# Designing a minibinder for Desulfarculus TrmO

Target, the tRNA methyltransferase TrmO: MEPIGVIHSGLSDTSQAPRQGREAGLLAQIEIFPPWRPGLEGLAPGRWLWVIYHFHLAGPPKLKVHPRRDPSRPLTGVFNTRSPRRPNPLALCLVRLEEVQDGLLTVRGLEAVEGTPVIDIKPYIPRLDQPGEDEA

Starting binder, 82 residues: GVTAEDVEEMREIMREFIEDAGLEAVAAEFAERAANIGTARELRAFARRFADSQESERVRLIILEGRAYAFHEYGDEFPDDN

Co-folded model of the target and the binder:
Amino acid sequence: MEPIGVIHSGLSDTSQAPRQGREAGLLAQIEIFPPWRPGLEGLAPGRWLWVIYHFHLAGPPKLKVHPRRDPSRPLTGVFNTRSPRRPNPLALCLVRLEEVQDGLLTVRGLEAVEGTPVIDIKPYIPRLDQPGEDEA
Amino acid sequence: GVTAEDVEEMREIMREFIEDAGLEAVAAEFAERAANIGTARELRAFARRFADSQESERVRLIILEGRAYAFHEYGDEFPDDN
């Protein structure tokens, strides 16, 4: 599995006092590498996207853990947790697409460090991606 | 919203992330200085300051990656990471 791009975490703080709910404070850029740029055809600002990326600085996996490293909690498998000690620590992040230009996507809501590899991008489709309002 | 219990878990996730990258002393210092932080907003800001205080860019990035992981898993749609 190869990355299709990389995340650039920019400084988005203003020189003014920070505000709650700030859009500028969450801006980041995703650079799509040249071979994959034709795949951006049809993307437009205002869309919601799922971004799949790799927490590439995470340490080695541990398949069974005590939650919170608390021995009084039952031992459980890592897939029944949100521990970062997973074989493939991936993010699934819903972002707002703010701008698309020259293979650069400006997005809002991305939690990642500079240099984070992007694995895939998919459109968010409410009918498909939301749990139904019906019973489960 | 992010609960006080979620914030405690996020602190532990970040400590674990740093320690598992081989940075035991840094992880211990993080845990000590973050021990009484009870809100996600305060934790996000502290983690940035703590990371920025490190001389090594590699160490800084590892701390920030731990923050990104914790906030991706437990955080709200927070607008400000500075």

The site combines an arginine-rich set of target loops (Arg68, Arg69, Arg82, Arg85) with a largely nonpolar patch (Phe55, Leu57, Ala58, Pro84, Val113). The binder meets it mainly through helices 1 and 4. Nothing here is measured: every structure and outcome is a prediction.

Each candidate is compared with the working design, the best so far. Changes always refer to binder residues.

## The nonpolar patch and the arginine loops

Problem: Leu61, in helix 4, grazes target Leu57 and Val113. Is predicted binding preserved with Leu61Gln?

Solution: No, it is greatly reduced, and the model cannot place the binder reliably. Such light contacts do not explain the loss. The starting binder remains the working design.

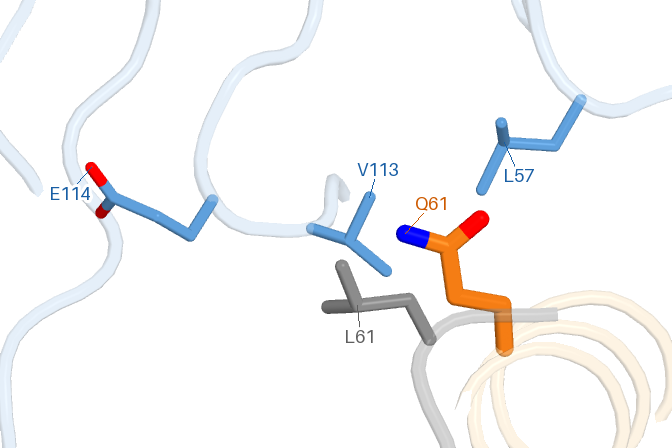
Leu61Gln overlaid on the earlier pose, with the old side chain gray, the new one orange, and target Leu57, Val113 and Glu114 blue. These views use one predicted model apiece and draw its polar contacts as dashes; some don't hold up in repeat predictions, and the text doesn't count them.

Problem: Arg15, in helix 1, sits near the like charge of target Arg69. If we introduce Arg15Phe, should we expect improvement?

Solution: Yes, improvement is expected. Phe15 rests against that arginine, probably replacing repulsion with favorable packing. Binder Glu16 also gains a hydrogen bond to target Ser83, although helix 4 loses some contacts. This becomes the working design.

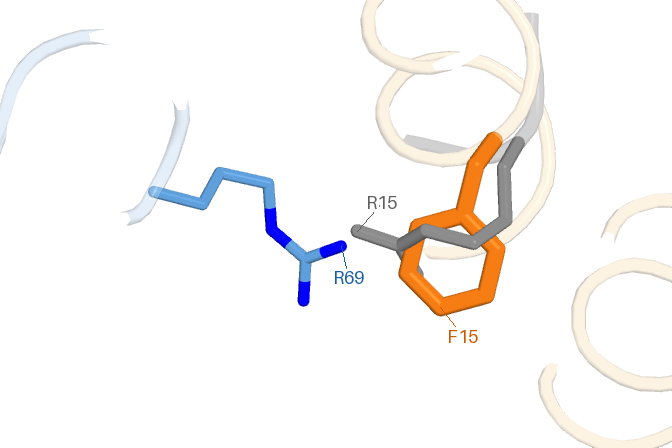
Arg15Phe beside target Arg69.

Problem: Binder Ile13 brushes target Arg82 and Pro84, while Glu16 hydrogen-bonds to target Ser83 and lies against Pro84 and Arg85. Binder Glu73 forms a salt bridge with target Arg82, and binder Asn82 skims target Gly21. What would you expect from Ile13Ala + Glu16Asp + Glu73Ala + Asn82Leu?

Solution: Expect much weaker binding. The binder shifts: Asp16 pairs with target Arg69, Leu82 reaches target Trp48, Leu94 and Tyr124, and Ala73 lacks the salt bridge. Binder Tyr69 loses its hydrogen bonds to the target backbone. No single change can be blamed.

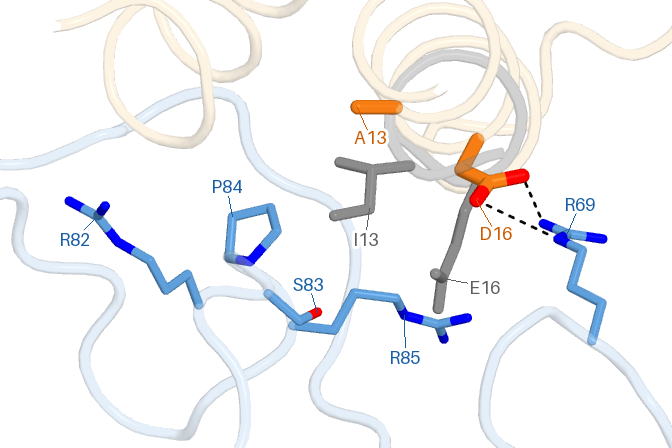
Glu16Asp and Ile13Ala near target Arg69, Arg82, Ser83, Pro84 and Arg85.

Problem: Asp20, in helix 1, forms a salt bridge with target Arg85. How does Asp20Leu compare with the working design in predicted affinity?

Solution: It falls far short, with no dependable pose. A bulky, greasy side chain may fit poorly beside this charged loop.

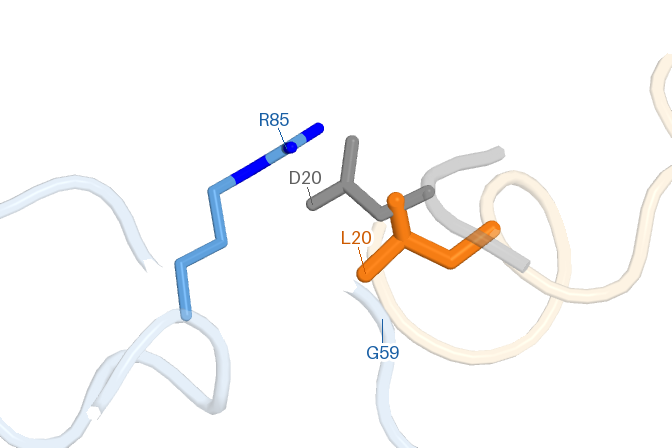
Asp20Leu near target Gly59 and Arg85.

Problem: Phe17, in helix 1, nestles against target Leu57, Ala58 and Pro84. Does Phe17Trp make the binder less sticky in the model?

Solution: Yes, it is predicted to be much less sticky. Trp17 touches target Phe55, Ala58 and Pro84 but no longer Leu57, and binder Leu61 leaves target Val113. The larger ring probably fits this space badly.

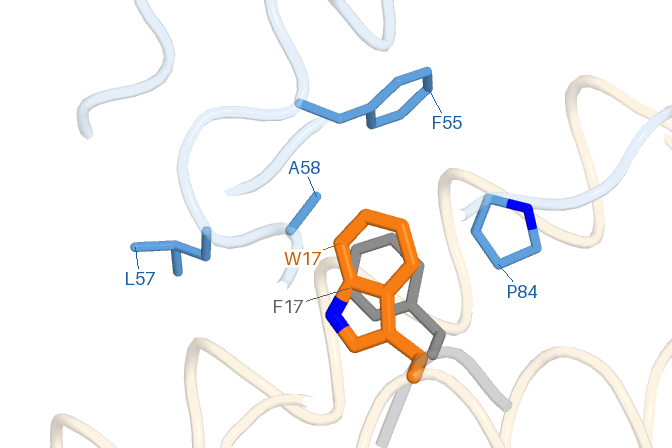
Phe17Trp among target Phe55, Leu57, Ala58 and Pro84.

Problem: Binder Glu16 contacts target Ser83, Pro84 and Arg85, while binder Arg67 and Glu73 pair with target Glu111 and Arg82. Binder His72 touches target Phe55 and Ala91 and hydrogen-bonds to the Leu92 backbone. Where should Glu16Val + Arg67Thr + His72Ser + Glu73Ala rank in predicted binding?

Solution: Far below the working design, with no reliable placement. Removing several polar anchors together is a plausible cause, but their shares cannot be separated.

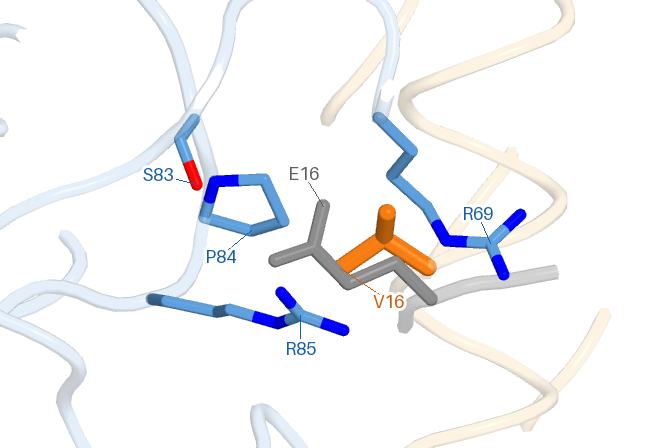
Glu16Val near target Arg69, Ser83, Pro84 and Arg85.

## Helices 3 and 4

Problem: Arg41, in helix 3, makes no lasting contact with the target. Is predicted binding preserved with Arg41Thr?

Solution: Yes, essentially. Thr41 also stays clear of the target, which probably explains the indifference. The change is not kept.

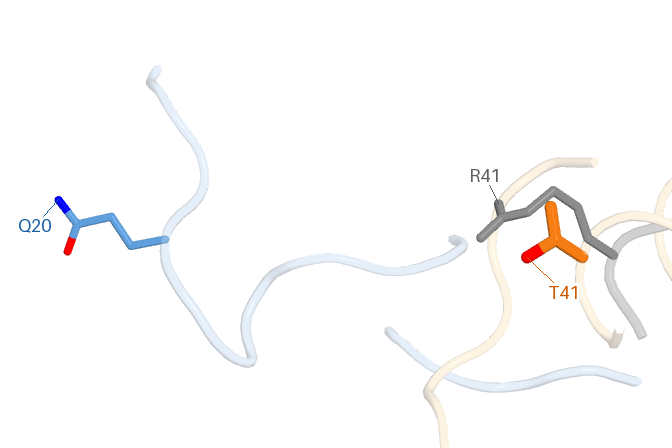
Arg41Thr with target Gln20.

Problem: Binder Glu9 pairs with target Arg68, Arg41 has no steady partner, and Leu61 rests on target Val113. Binder Glu65 lies against target Phe55, Leu57 and Val113, hydrogen-bonding to His56 and the backbone of His56 and Leu57. Should we expect Glu9Asp + Arg41Asn + Leu61Phe + Glu65Thr to improve the binder?

Solution: No, expect a steep decline and no trustworthy pose. Threonine may be too short for the hydrogen bonds at position 65, though the other changes could contribute.

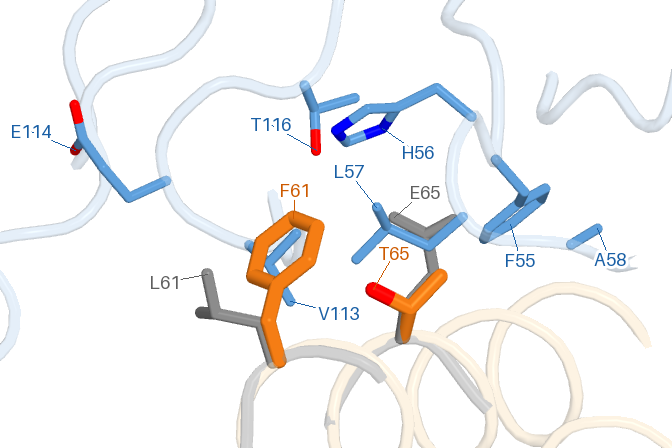
Glu65Thr and Leu61Phe overlaid on the earlier pose, near target Phe55, His56, Leu57 and Val113.

Problem: Leu64, in helix 4, only brushes target Val113. What would you expect from Leu64Val?

Solution: Expect much weaker binding, with the binder's position left uncertain. The faint contact does not account for this. Valine, branched close to the backbone, may suit the helix less well.

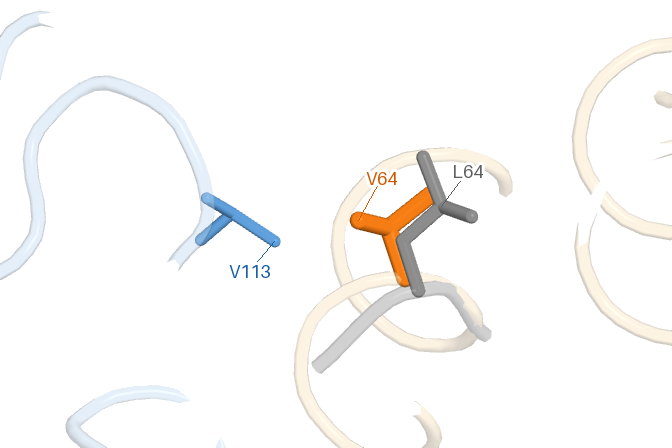
Leu64Val overlaid on the earlier pose, beside target Val113.

Problem: Binder Glu65 combines nonpolar packing with hydrogen bonds to target His56 and Leu57. How does Glu65Arg compare in predicted affinity?

Solution: It falls far short, and no convincing pose emerges. Arginine is longer and cannot accept hydrogen bonds through its side chain, so it probably mismatches this stretch of target backbone.

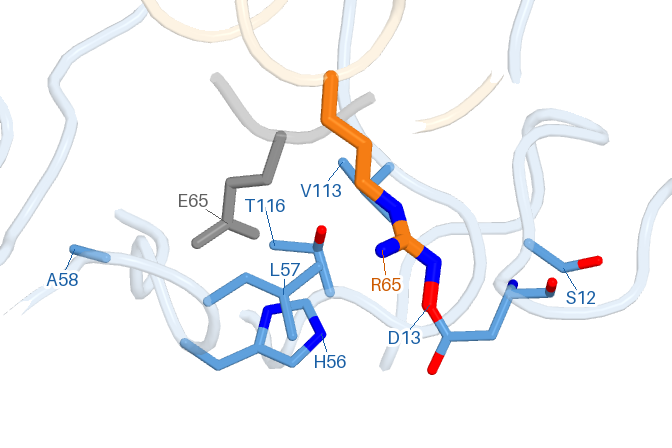
Glu65Arg near target His56, Leu57, Ala58 and Val113.

## The rim and center of the interface

Problem: Binder Asp20 still lies against target Arg85 and pairs with its charge. Does Asp20Gly make the binder less sticky in the model?

Solution: No, it is predicted to become stickier. Gly20 lightly touches target Gly59, Pro60 and Arg85, and binder His72 regains packing against target Leu92. The salt bridge appears dispensable. Taken with the leucine result, this suggests that little room is available here. Gly20 joins the working design.

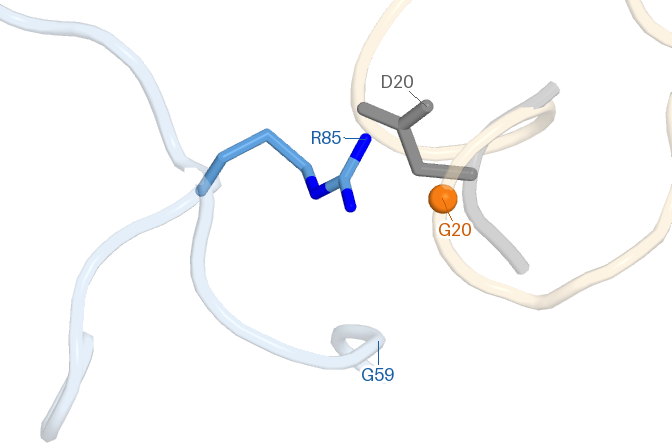
Asp20Gly near target Gly59 and Arg85.

Problem: Pro79, in the binder's terminal loop, has no steady target partner in this model. Where should Pro79Gln rank in predicted binding?

Solution: About level with the working design. Gln79 finds no lasting partner either, so the interface probably depends little on this side chain. Proline stays.

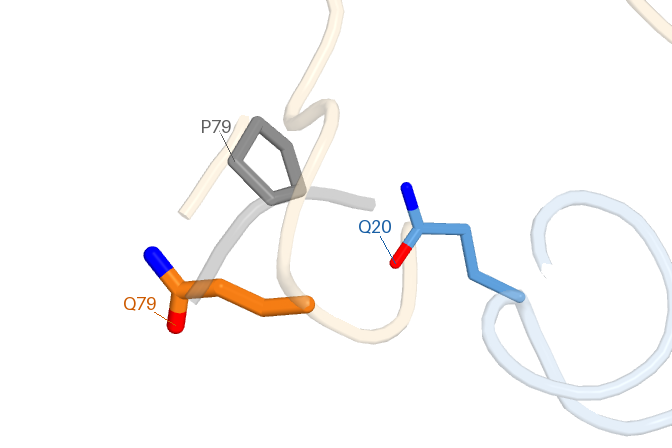
Pro79Gln with target Gln20, the old binder overlaid on the new pose.

Problem: Binder Phe17 occupies the surface formed by target Leu57, Ala58 and Pro84. Is predicted binding preserved with Phe17Lys?

Solution: No, it drops sharply, and the pose becomes unreliable. Lysine likely brings an unpaired charge into a nonpolar spot. With the tryptophan result, this suggests that both size and chemistry matter.

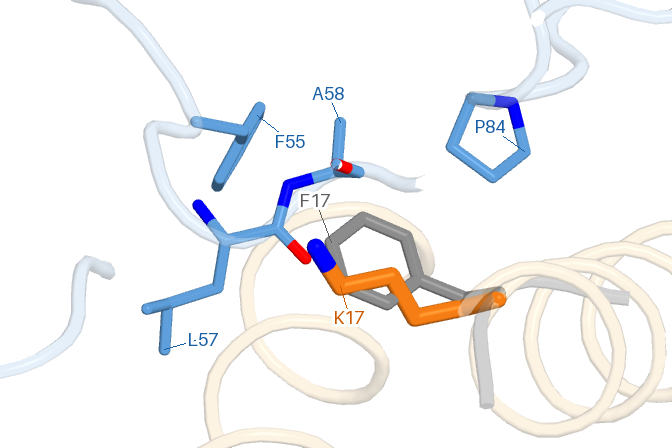
Phe17Lys among target Phe55, Leu57, Ala58 and Pro84.

Problem: Binder Glu12 leans on target Arg68 and pairs with Arg69. Binder Leu61 touches target Val113, Glu65 hydrogen-bonds to target His56 and Leu57, and Gly66 has no steady partner. Should we expect Glu12Asp + Leu61Gln + Glu65Gln + Gly66Ala to improve the binder?

Solution: Yes, improvement is expected. Asp12 forms salt bridges with both target arginines, while binder Glu9 loses its bridge to target Arg68. Gln65 keeps glutamate's packing and hydrogen bonds without the charge. Gln61 grazes target Leu57, Val113 and Glu114, and Ala66, though out of contact, may steady the helix.

All four changes enter the working design, and none can be credited individually. Leu61Gln fared badly alone in the starting binder, so its effect seems to depend on context.

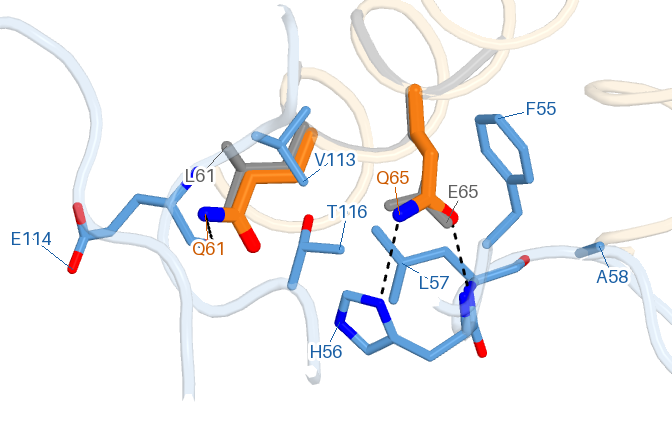
Glu65Gln and Leu61Gln near target Phe55, His56, Leu57, Val113 and Glu114.

## The terminal loop and the helix faces

Problem: Phe78, in the binder's terminal loop, rests on target Gly21 and Arg22. What would you expect from Phe78Leu?

Solution: Expect roughly unchanged binding. Leu78 settles against target Ala24 instead, so one peripheral contact apparently substitutes for another. Phenylalanine stays.

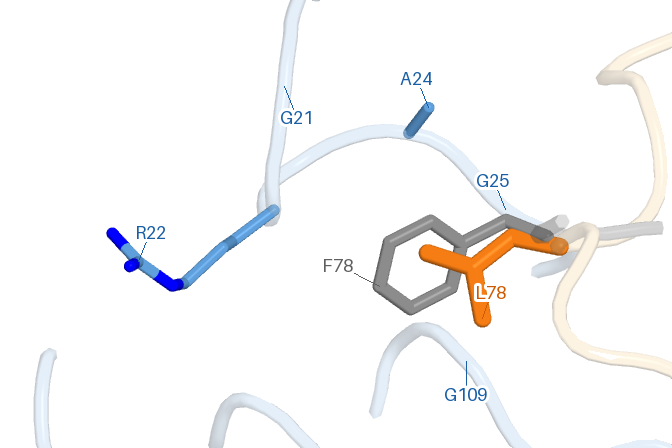
Phe78Leu near target Gly21, Arg22 and Ala24.

Problem: Binder Leu64 still just reaches target Val113, but helix 4 has since changed around it. How does Leu64Val now compare in predicted affinity?

Solution: It falls short, though less severely than before. Val64 keeps the faint contact and binder Gln61 packs against target Val113, but binder Ala68 loses touch with target Glu111. A subtle disturbance of the helix could explain both valine results.

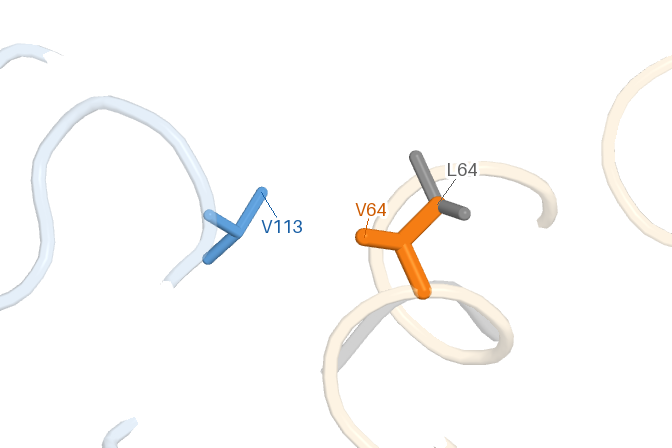
Leu64Val beside target Val113.

Problem: Binder Phe15 lies against target Arg69. Does Phe15Asp make the binder less sticky in the model?

Solution: Yes, it is predicted to be far less sticky. Asp15 forms a salt bridge with that arginine, but the pose shifts and binder Asp12 loses its bridges to target Arg68 and Arg69. The acids may compete, making an uncharged ring more useful here than either charge.

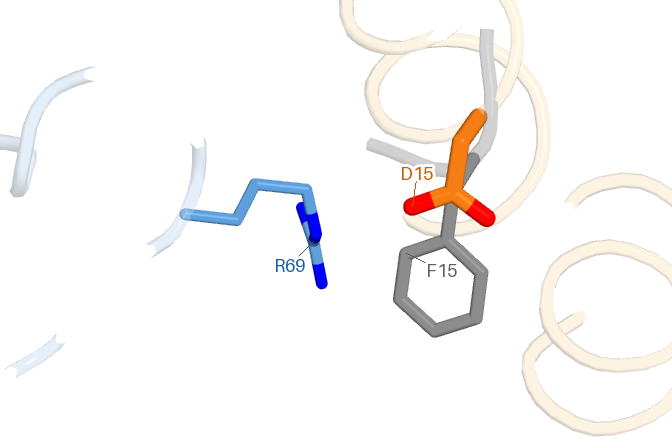
Phe15Asp beside target Arg69.

Problem: Binder Gln65 packs against target Phe55, Leu57 and Val113 and hydrogen-bonds to His56 and Leu57. Where should Gln65Leu rank in predicted binding?

Solution: Far below the working design. Leu65 retains the packing but loses the hydrogen bonds, and binder His72 parts from target Phe55. Nonpolar contact alone seems insufficient at this position.

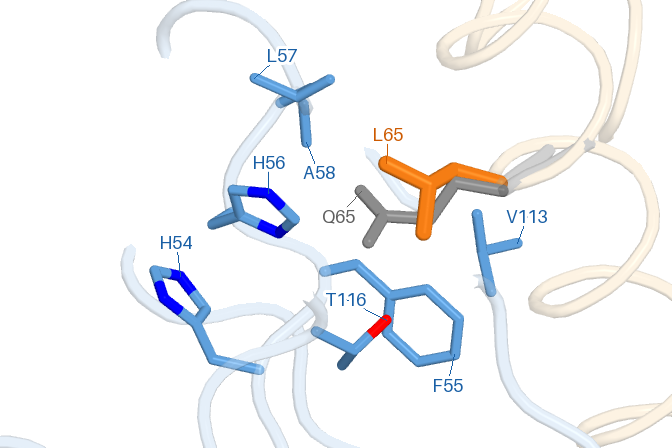
Gln65Leu among target Phe55, His56, Leu57 and Val113.

## The whole interface

The best design carries Glu12Asp + Arg15Phe + Asp20Gly + Leu61Gln + Glu65Gln + Gly66Ala. It is predicted to bind far better than the starting binder, and its interface is modelled with confidence.

Final binder: GVTAEDVEEMRDIMFEFIEGAGLEAVAAEFAERAANIGTARELRAFARRFADSQESERVRQIILQARAYAFHEYGDEFPDDN

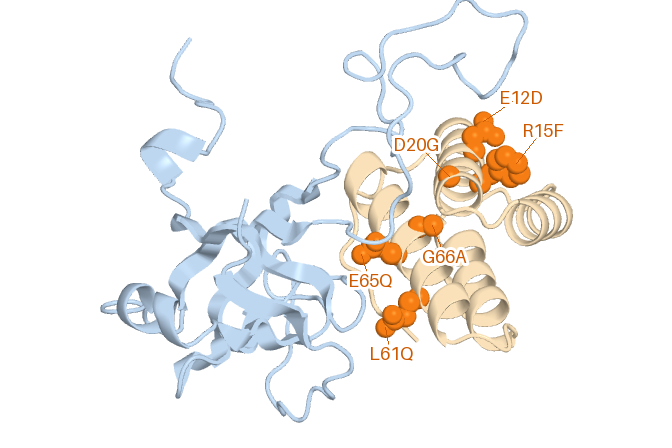
The final complex, with the target pale blue, the binder pale orange, and side chains that differ from the start as orange spheres.

At the center, the predictions favor phenylalanine at binder position 17, against target Phe55, Leu57, Ala58 and Pro84. Position 65 needs a side chain shaped like glutamine or glutamate that can both pack and hydrogen-bond to the target's His56–Leu57 backbone.

Along the arginine loops, they favor an uncharged ring at binder position 15 and glycine at 20, with acids retained at 8, 12, 16 and 73. Binder Tyr69 and His72 add hydrogen bonds to the target backbone, and binder Arg44 and Arg67 pair with target Glu111. The individual worth of these retained contacts is untested. Binder positions 41, 78 and 79 tolerate the replacements tried.

The predictions argue against either charge at binder position 15, tryptophan or lysine at 17, leucine at 20, valine at 64, and arginine or leucine at 65. They also discourage removing several polar anchors at once, or adding a salt bridge at the expense of neighboring ones.